# Shaping a minibinder against a NusG domain-containing protein

Our target is a NusG domain-containing protein from Demequina, or possibly one domain of it. The site is a patch of beta strands bearing hydrophobic side chains, with acidic residues around them and a tyrosine on a neighbouring loop.

Here is the target: MSRHRKASIVATTFAAVALAGCTDAGGLEIMNETDAGIEVNVDGIVDMVEPYGGVIYLDHGCTEGDVTITLADGTNLSVVGPVCPPDRIVVRDGAAALVTPASDG

And here is our starting minibinder, 90 residues long: GEEEEKFLKTRIVKGEKFVLLVKEYKIIVDGKEYLALSFKEKEPKEEVKEDEKKYQELRRSYADFKKSGNKAPWTVVNKKGDKIKFEITL

Structure prediction before any mutation:
Amino acid sequence: MSRHRKASIVATTFAAVALAGCTDAGGLEIMNETDAGIEVNVDGIVDMVEPYGGVIYLDHGCTEGDVTITLADGTNLSVVGPVCPPDRIVVRDGAAALVTPASDG
Amino acid sequence: GEEEEKFLKTRIVKGEKFVLLVKEYKIIVDGKEYLALSFKEKEPKEEVKEDEKKYQELRRSYADFKKSGNKAPWTVVNKKGDKIKFEITL
Repeated sequence: MSRHRKASIVATTFAAVALAGCTDAGGLEIMNETDAGIEVNVDGIVDMVEPYGGVIYLDHGCTEGDVTITLADGTNLSVVGPVCPPDRIVVRDGAAALVTPASDG
Repeated sequence: GEEEEKFLKTRIVKGEKFVLLVKEYKIIVDGKEYLALSFKEKEPKEEVKEDEKKYQELRRSYADFKKSGNKAPWTVVNKKGDKIKFEITL
């Protein structure tokens, strides 16, 4: 009595996890759309971003915590983390906003 | 939304600690034009060859370039924390 023949239909499931490992467009971007320099702090990495400039952190992936931004007038802004590419941060009009590319139009 | 893309050129930007391969594209998304930049880190003195693969990408609209006098200063930070600064002029 041989009832353990597996006439199994091969269920081919493609795991999409490999897309995250192969993406080369996953840099963390912060854009300064103001006319003054800003200071950004990403996981302890501090950079100055020039007026109307930007910074990208290559291969950073998601932040570990919040991203903090100090405006030229001393105002501190915070973007609640983790912040994950391809979302990006735009500083404009005294505020920091998280921008998701699906509706970037 | 419809996206159209045109490759423009490749630039090499050399820094003290690393080299960037920068690919520039014009893209149109829902009738709005952007300059898109794709970045690939290279080691110093590494032979740099063009390829078709896109890397980590940024976009800035032509309208936003106009606000900054058709210029955009960029800082690129690698995983080691080394930096390259350069300017794109539209």

The structures, and the effect of every mutation, are computed predictions rather than measurements.

At the outset, the binder's fifth strand pairs with a target strand: binder P73, T75 and V77 form backbone hydrogen bonds with target G54, I56 and L58. Alongside, the binder's fourth strand lies across target E29 and M31. Mutations are always in the binder, and each mutant is built on, and compared with, the best design so far, which we call the current lead.

## The fourth strand and its neighbours

We begin with R60→E, D64→P and V76→M, which give a far poorer predicted binder. On the fourth strand, binder R60 had rested on target M31, formed a salt bridge with E33 and hydrogen-bonded to the backbone of Y52. Glutamate keeps none of this. Proline, in the binder's helix, meets target Y52, methionine retains valine's contacts with target I56 and L58, and the binder shifts. A new acid facing an acidic surface is one plausible cause.

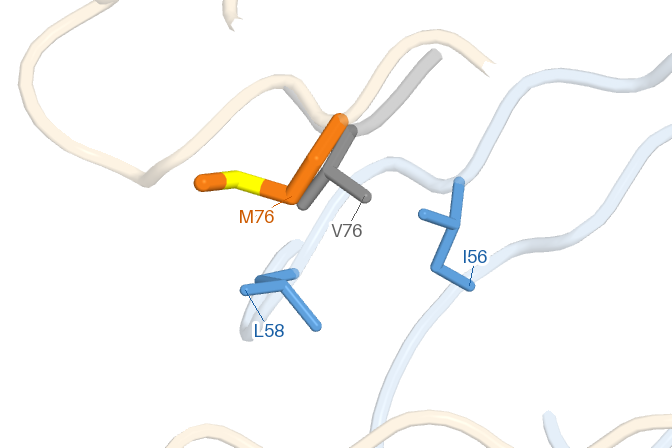
V76→M beside target I56 and L58, with the old side chain in gray, the new one in orange and target residues in blue. In every panel, a dashed line is a polar contact in that particular model; the text counts only contacts that most of the models share.

With L20→M, E41→N and R59→K, predicted affinity is much lower. Binder L20 had only grazed target L58, and binder R59 likewise target E29 and M31, while binder E41 sat near the like charge of target D59. The mutant cannot be placed reliably on the target, and those modest contacts do not explain why.

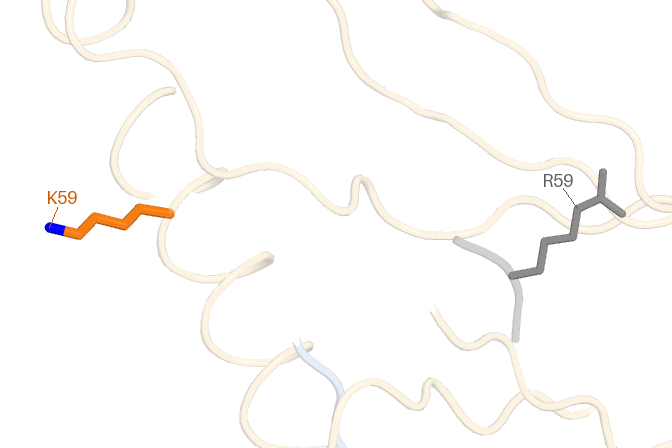
R59→K, with the mutant laid onto the earlier pose and no target residue near enough to draw.

The combination L20→Y, L58→F and S68→E is predicted to be severely damaging. Binder position 58 still touches target E29 and I56, and position 68 still touches target Y52. Tyrosine loses the light touch on target L58, and binder Q56 no longer rests against target D59. These are small changes for so large a drop, and the cause stays unclear.

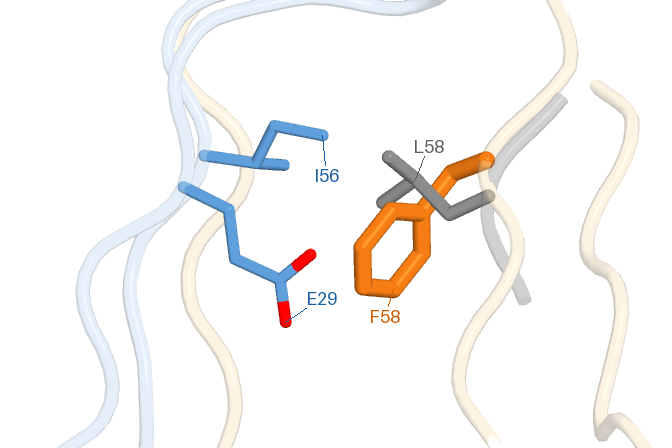
L58→F beside target E29 and I56, with the old binder laid onto the new pose.

Now take L20→W, Q56→N and T75→W: a much poorer predicted binder, with no dependable bound arrangement. Binder Q56 had hydrogen-bonded to target G27 and D59, and binder T75 sat within the strand pairing, against target V55. Threonine suits a beta strand, and a bulky tryptophan may disturb the pairing, though we cannot separate the three mutations.

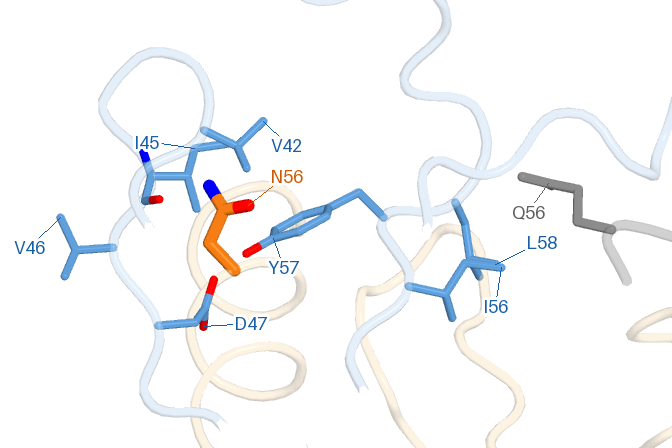
Q56→N, with the mutant laid onto the earlier pose and target residues including D47, I56, Y57 and L58.

Y55→F with R60→I leaves predicted affinity about the same, so we keep the starting design. Binder position 55, in a loop, has no lasting contact either way. Isoleucine gives up arginine's polar bonds and only brushes target M31, while binder W74 gains contact with target E29, G53 and V55. The salt bridge to target E33 therefore seems dispensable.

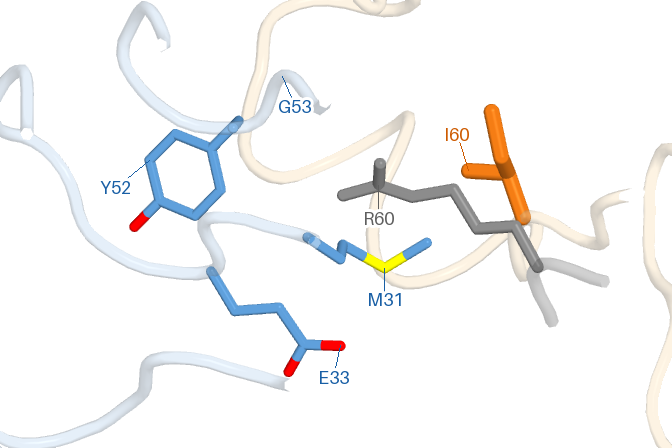
R60→I among target M31, E33, Y52 and G53.

Y55→M and L58→V are predicted to be tolerated, with no gain to carry forward. Methionine stays clear of the target. The shorter valine keeps target E29 but loses I56, while binder W74 picks up target E29 and V55, perhaps making up the difference.

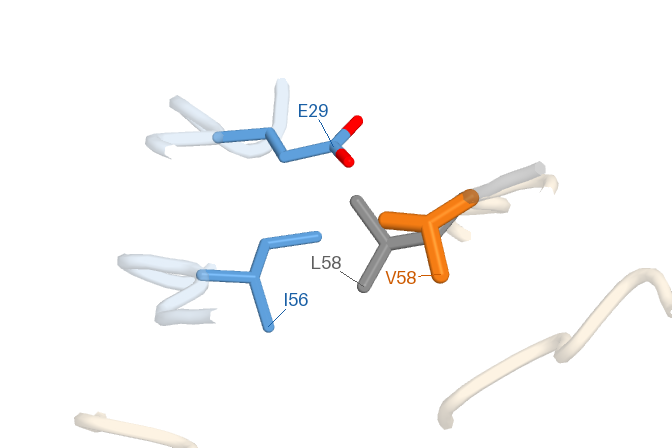
L58→V beside target E29 and I56.

## The paired strand and the nearby loops

When we make Y55→K and W74→N, predicted affinity falls sharply, and the binder finds no clear position. Binder W74, on the fifth strand, had covered target M31 and G54. Asparagine is polar and a weak strand former, so it may suit this spot badly, although the lysine could contribute.

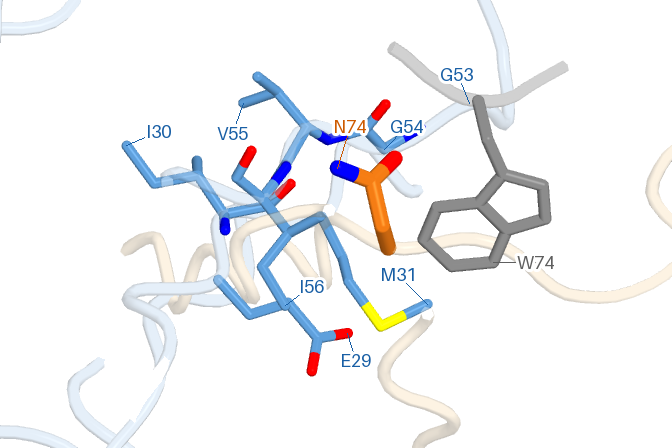
W74→N, with the mutant laid onto the earlier pose near target E29, M31, G54 and I56.

K54→D with Y55→F makes a comparable predicted binder, and the current lead stands. Neither loop position holds on to the target before or after, and binder Q56 merely loses its packing against target G27. That detachment may be why even a charge reversal passes quietly.

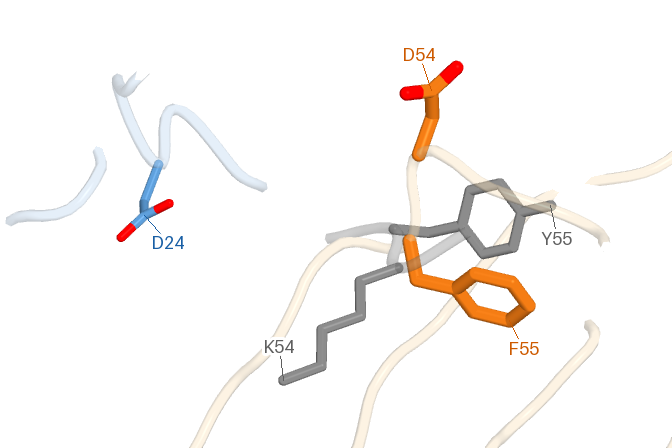
Y55→F and K54→D, shown with target D24.

F39→Y, V77→F and K79→I are predicted to be highly damaging, leaving no trustworthy model of the complex. Binder F39 had leaned on target I56, binder V77 on target Y57, and binder K79 on target D59. We have added a hydroxyl at a hydrophobic contact, enlarged a residue in the strand pairing and removed a positive charge beside an acid. Any of these could be responsible.

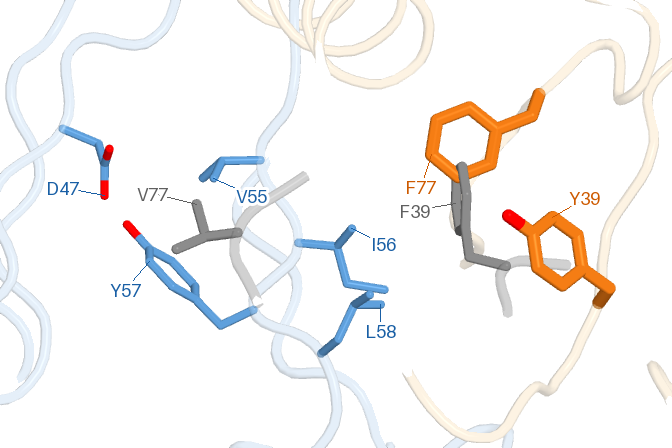
V77→F and F39→Y, with the mutant laid onto the earlier pose near target V55, I56, Y57 and L58.

E57→H, N78→E and K83→R yield a far poorer predicted binder, whose placement is uncertain. Binder E57 had no stable partner, N78 lightly touched target L58, and K83 formed a salt bridge with target D47. Arginine could in principle preserve that bridge. A new glutamate near this acidic site might be unwelcome, but the contacts do not settle it.

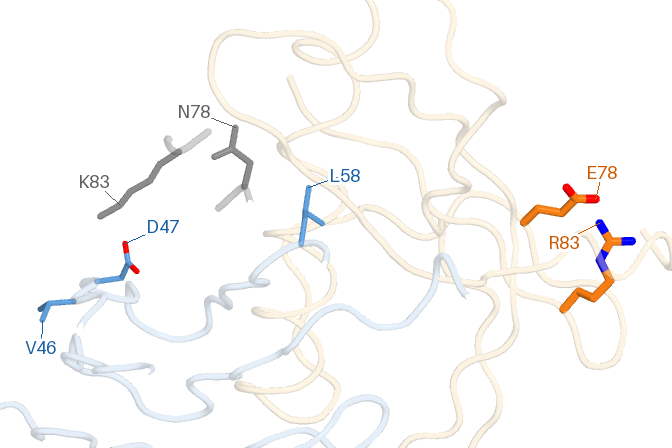
K83→R and N78→E, with the mutant laid onto the earlier pose near target V46, D47 and L58.

For Q56→N, P73→I and N78→W, predicted affinity is much lower, and the binder sits differently. Position 56 loses its hydrogen bonds to target G27 and D59 and ends up skimming target Y52. Position 73 loses its backbone bond to target G54, and the tryptophan finds no lasting contact. With the whole binder displaced, we cannot pin the loss on one residue.

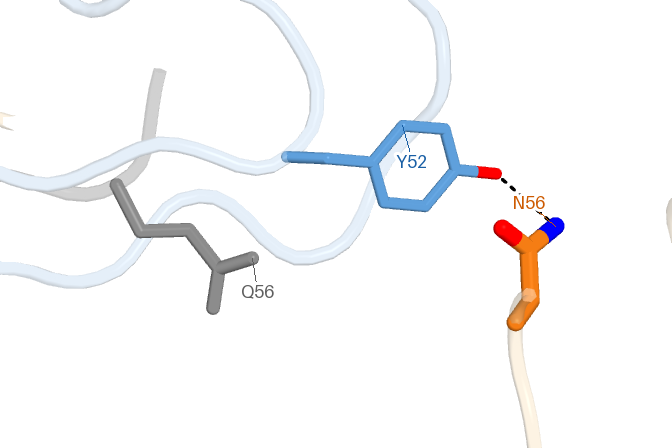
Q56→N near target Y52, with the old binder laid onto the new pose.

## The surface around target E29 and M31

R60→I with W74→V gives a better predicted binder, and this becomes the current lead. Isoleucine trades arginine's polar bonds for a simple hydrophobic contact with target M31. Valine leaves M31 and scarcely reaches target G54, and binder L58 now contacts both. Binder K53 also gains a salt bridge with target D59, and binder K67 is no longer close to the like charge of target R92.

Remember that R60→I made little difference alongside Y55→F. That points to the valine, or to the pair together. A small, strand-favouring side chain may let its neighbours settle onto the target while supporting the strand better than asparagine would.

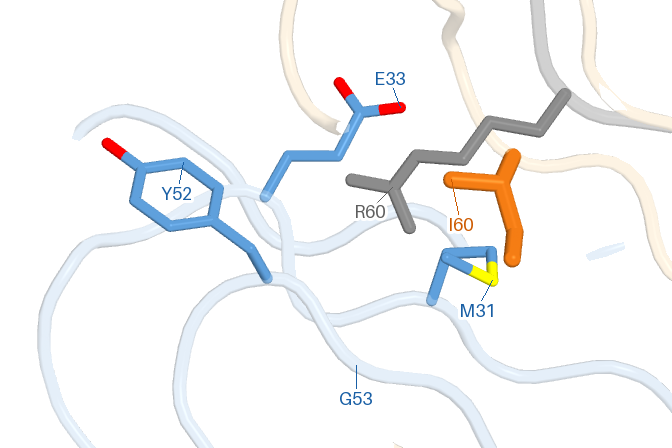
R60→I, shown with target M31, E33, Y52 and G53.

From here, L58→K and K79→R lower predicted affinity, and we keep neither. Arginine preserves the old contacts with target D59. Lysine at binder position 58 gains a salt bridge with target E29, but abandons target M31, V55 and I56. Binder I60 also leaves M31, and the bridge from binder K53 disappears. The new charge pair apparently does not repay the lost hydrophobic packing.

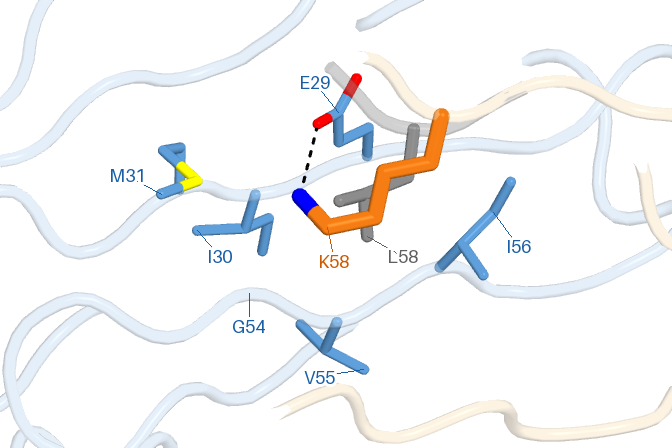
L58→K among target E29, M31, G54, V55 and I56.

Together, Q56→N, L58→M, S61→P and D64→N are predicted to be advantageous, and all four enter the current lead. Binder N56 retains the hydrogen bonds to target G27 and D59, and M58 covers the same residues as leucine did. Proline lies against target M31 and E33, where serine hardly reached E33. In the helix, N64 removes a negative charge beside E33 and hydrogen-bonds to the backbone of target N32 and Y52.

Positions 61 and 64 show the clearest new chemistry, though neither is tested alone. Notice, too, that Q56→N appeared in two badly faring mutants, so belonging to a damaging set does not rule a mutation out.

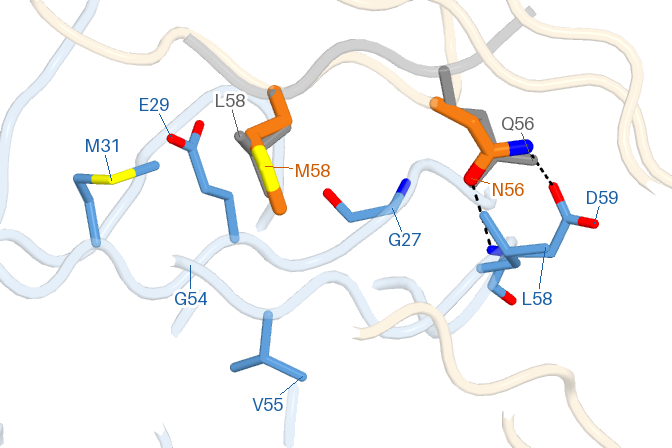
Q56→N and L58→M among target G27, E29, M31, L58 and D59.

Next come three reversals, N56→Q, M58→L and N64→D, plus P73→I. Predicted affinity is essentially unchanged, as is the current lead. Glutamine keeps the hydrogen bonds, leucine covers less of the target, and aspartate restores the like charge beside target E33. Isoleucine maintains the backbone bond to target G54, so that bond does not require proline. The retained binder P61 may account for some of the earlier gain, or I73 may offset the reversals.

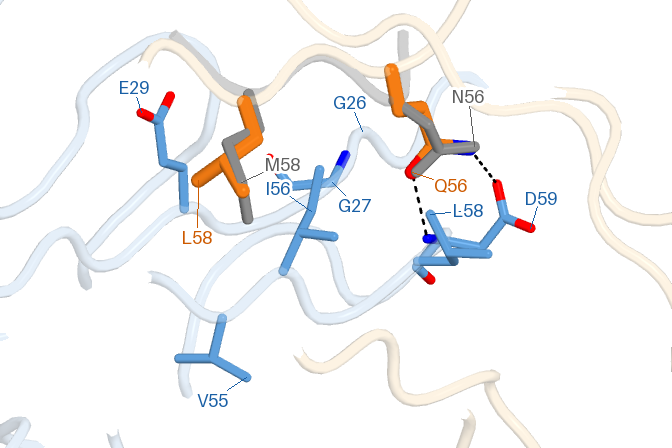
N56→Q and M58→L among target G27, E29, V55, I56 and D59.

## The rim and the hydrophobic centre

D30→N and E57→T are predicted to be neutral and are not adopted. In a binder loop, asparagine just reaches target D104, where aspartate had no regular contact. Threonine, like the glutamate before it, only grazes target E29 and I56.

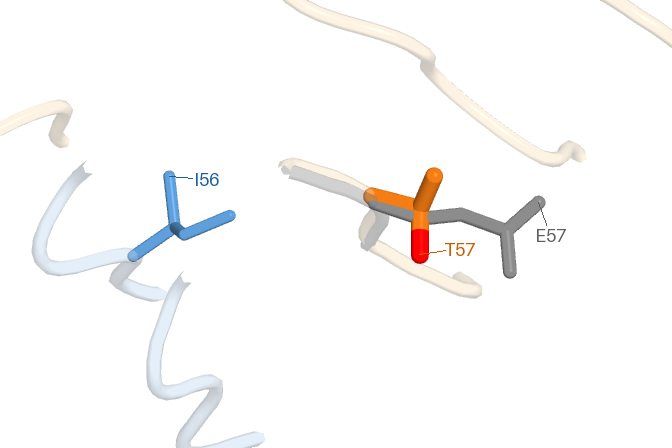
E57→T beside target I56.

Y55→P with V76→A is neither a better nor a poorer predicted binder, so the current lead holds. Binder position 55 by now makes a backbone hydrogen bond with target G27, and proline preserves it. Alanine loses target I56 but keeps target L58, suggesting that valine's extra bulk is not needed here.

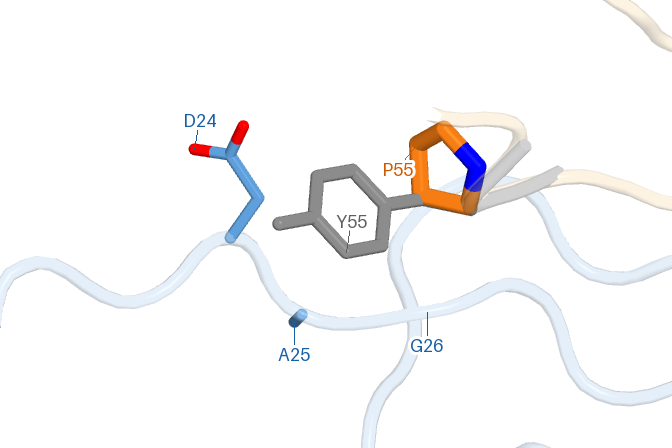
Y55→P near target D24, A25 and G26.

With D30→N, F39→I and V76→A, predicted affinity is higher, and all three join the current lead. Binder I39 and A76 both give up target I56 while staying against target L58. Binder N30 now hydrogen-bonds to the backbone of target A102 and D104, and binder V29, K32 and Y34 gain contacts along that same C-terminal tail. The backbone bond from binder Y55 is lost.

Removing a negative charge may help the acidic tail approach. However, D30→N and V76→A each appeared in a neutral mutant, so the gain may come from F39→I or require the combination.

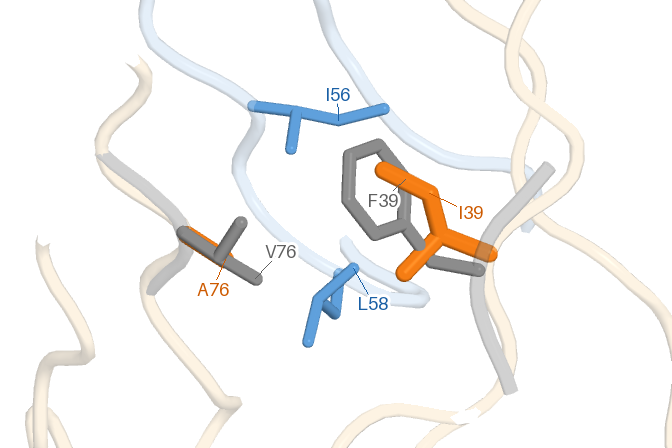
F39→I and V76→A beside target I56 and L58.

K6→E with M58→L makes a poorer predicted binder and is set aside. Binder position 6 has no persistent contact in either form. Leucine keeps most of methionine's partners but loses target G54, and binder N56 no longer rests on target G27, although the Y55 backbone bond returns. Flexible methionine may fit this version better. Still, leucine was tolerated in an earlier combination, and the charge reversal could act indirectly.

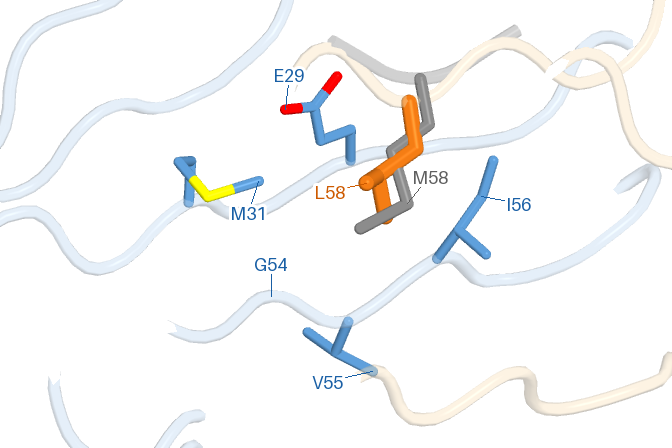
M58→L among target E29, M31, G54, V55 and I56.

## The interface as a whole

The best design carries D30→N, F39→I, Q56→N, L58→M, R60→I, S61→P, D64→N, W74→V and V76→A, and its predicted affinity is far higher than that of the starting design.

Here is its sequence: GEEEEKFLKTRIVKGEKFVLLVKEYKIIVNGKEYLALSIKEKEPKEEVKEDEKKYNEMRIPYANFKKSGNKAPVTAVNKKGDKIKFEITL

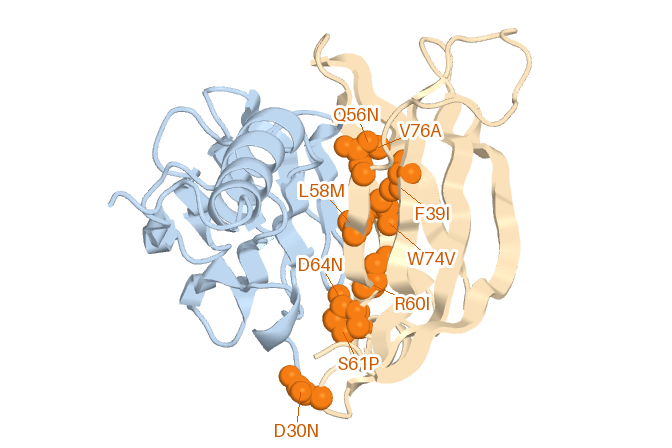
The whole final complex, with the target in pale blue, the binder in pale orange and side chains that differ from the start as orange spheres.

So what does this target want? The predictions favour an intact strand pairing through binder positions 73, 75 and 77, with beta-branched threonine and valine at the latter two. Beside it, they favour moderate hydrophobic side chains: M58, I60 and P61 over target M31, a compact valine at 74, and I39 and A76 against target L58.

Around that centre, they favour neutral amides that can hydrogen-bond near the target's acids: asparagine or glutamine at binder position 56 by target D59, asparagine at 64 by target E33, and asparagine at 30 by target D104. Binder K79 and K83, facing target D59 and D47, are retained throughout the successive leads.

The predictions argue against large aromatics at binder positions 75, 77 and 78, asparagine at 74, lysine at 58, and new acids at 60 or 78, though each warning comes from a mutant with several changes. Overall, they favour preserving backbone pairing and hydrophobic cover over adding a salt bridge at their expense.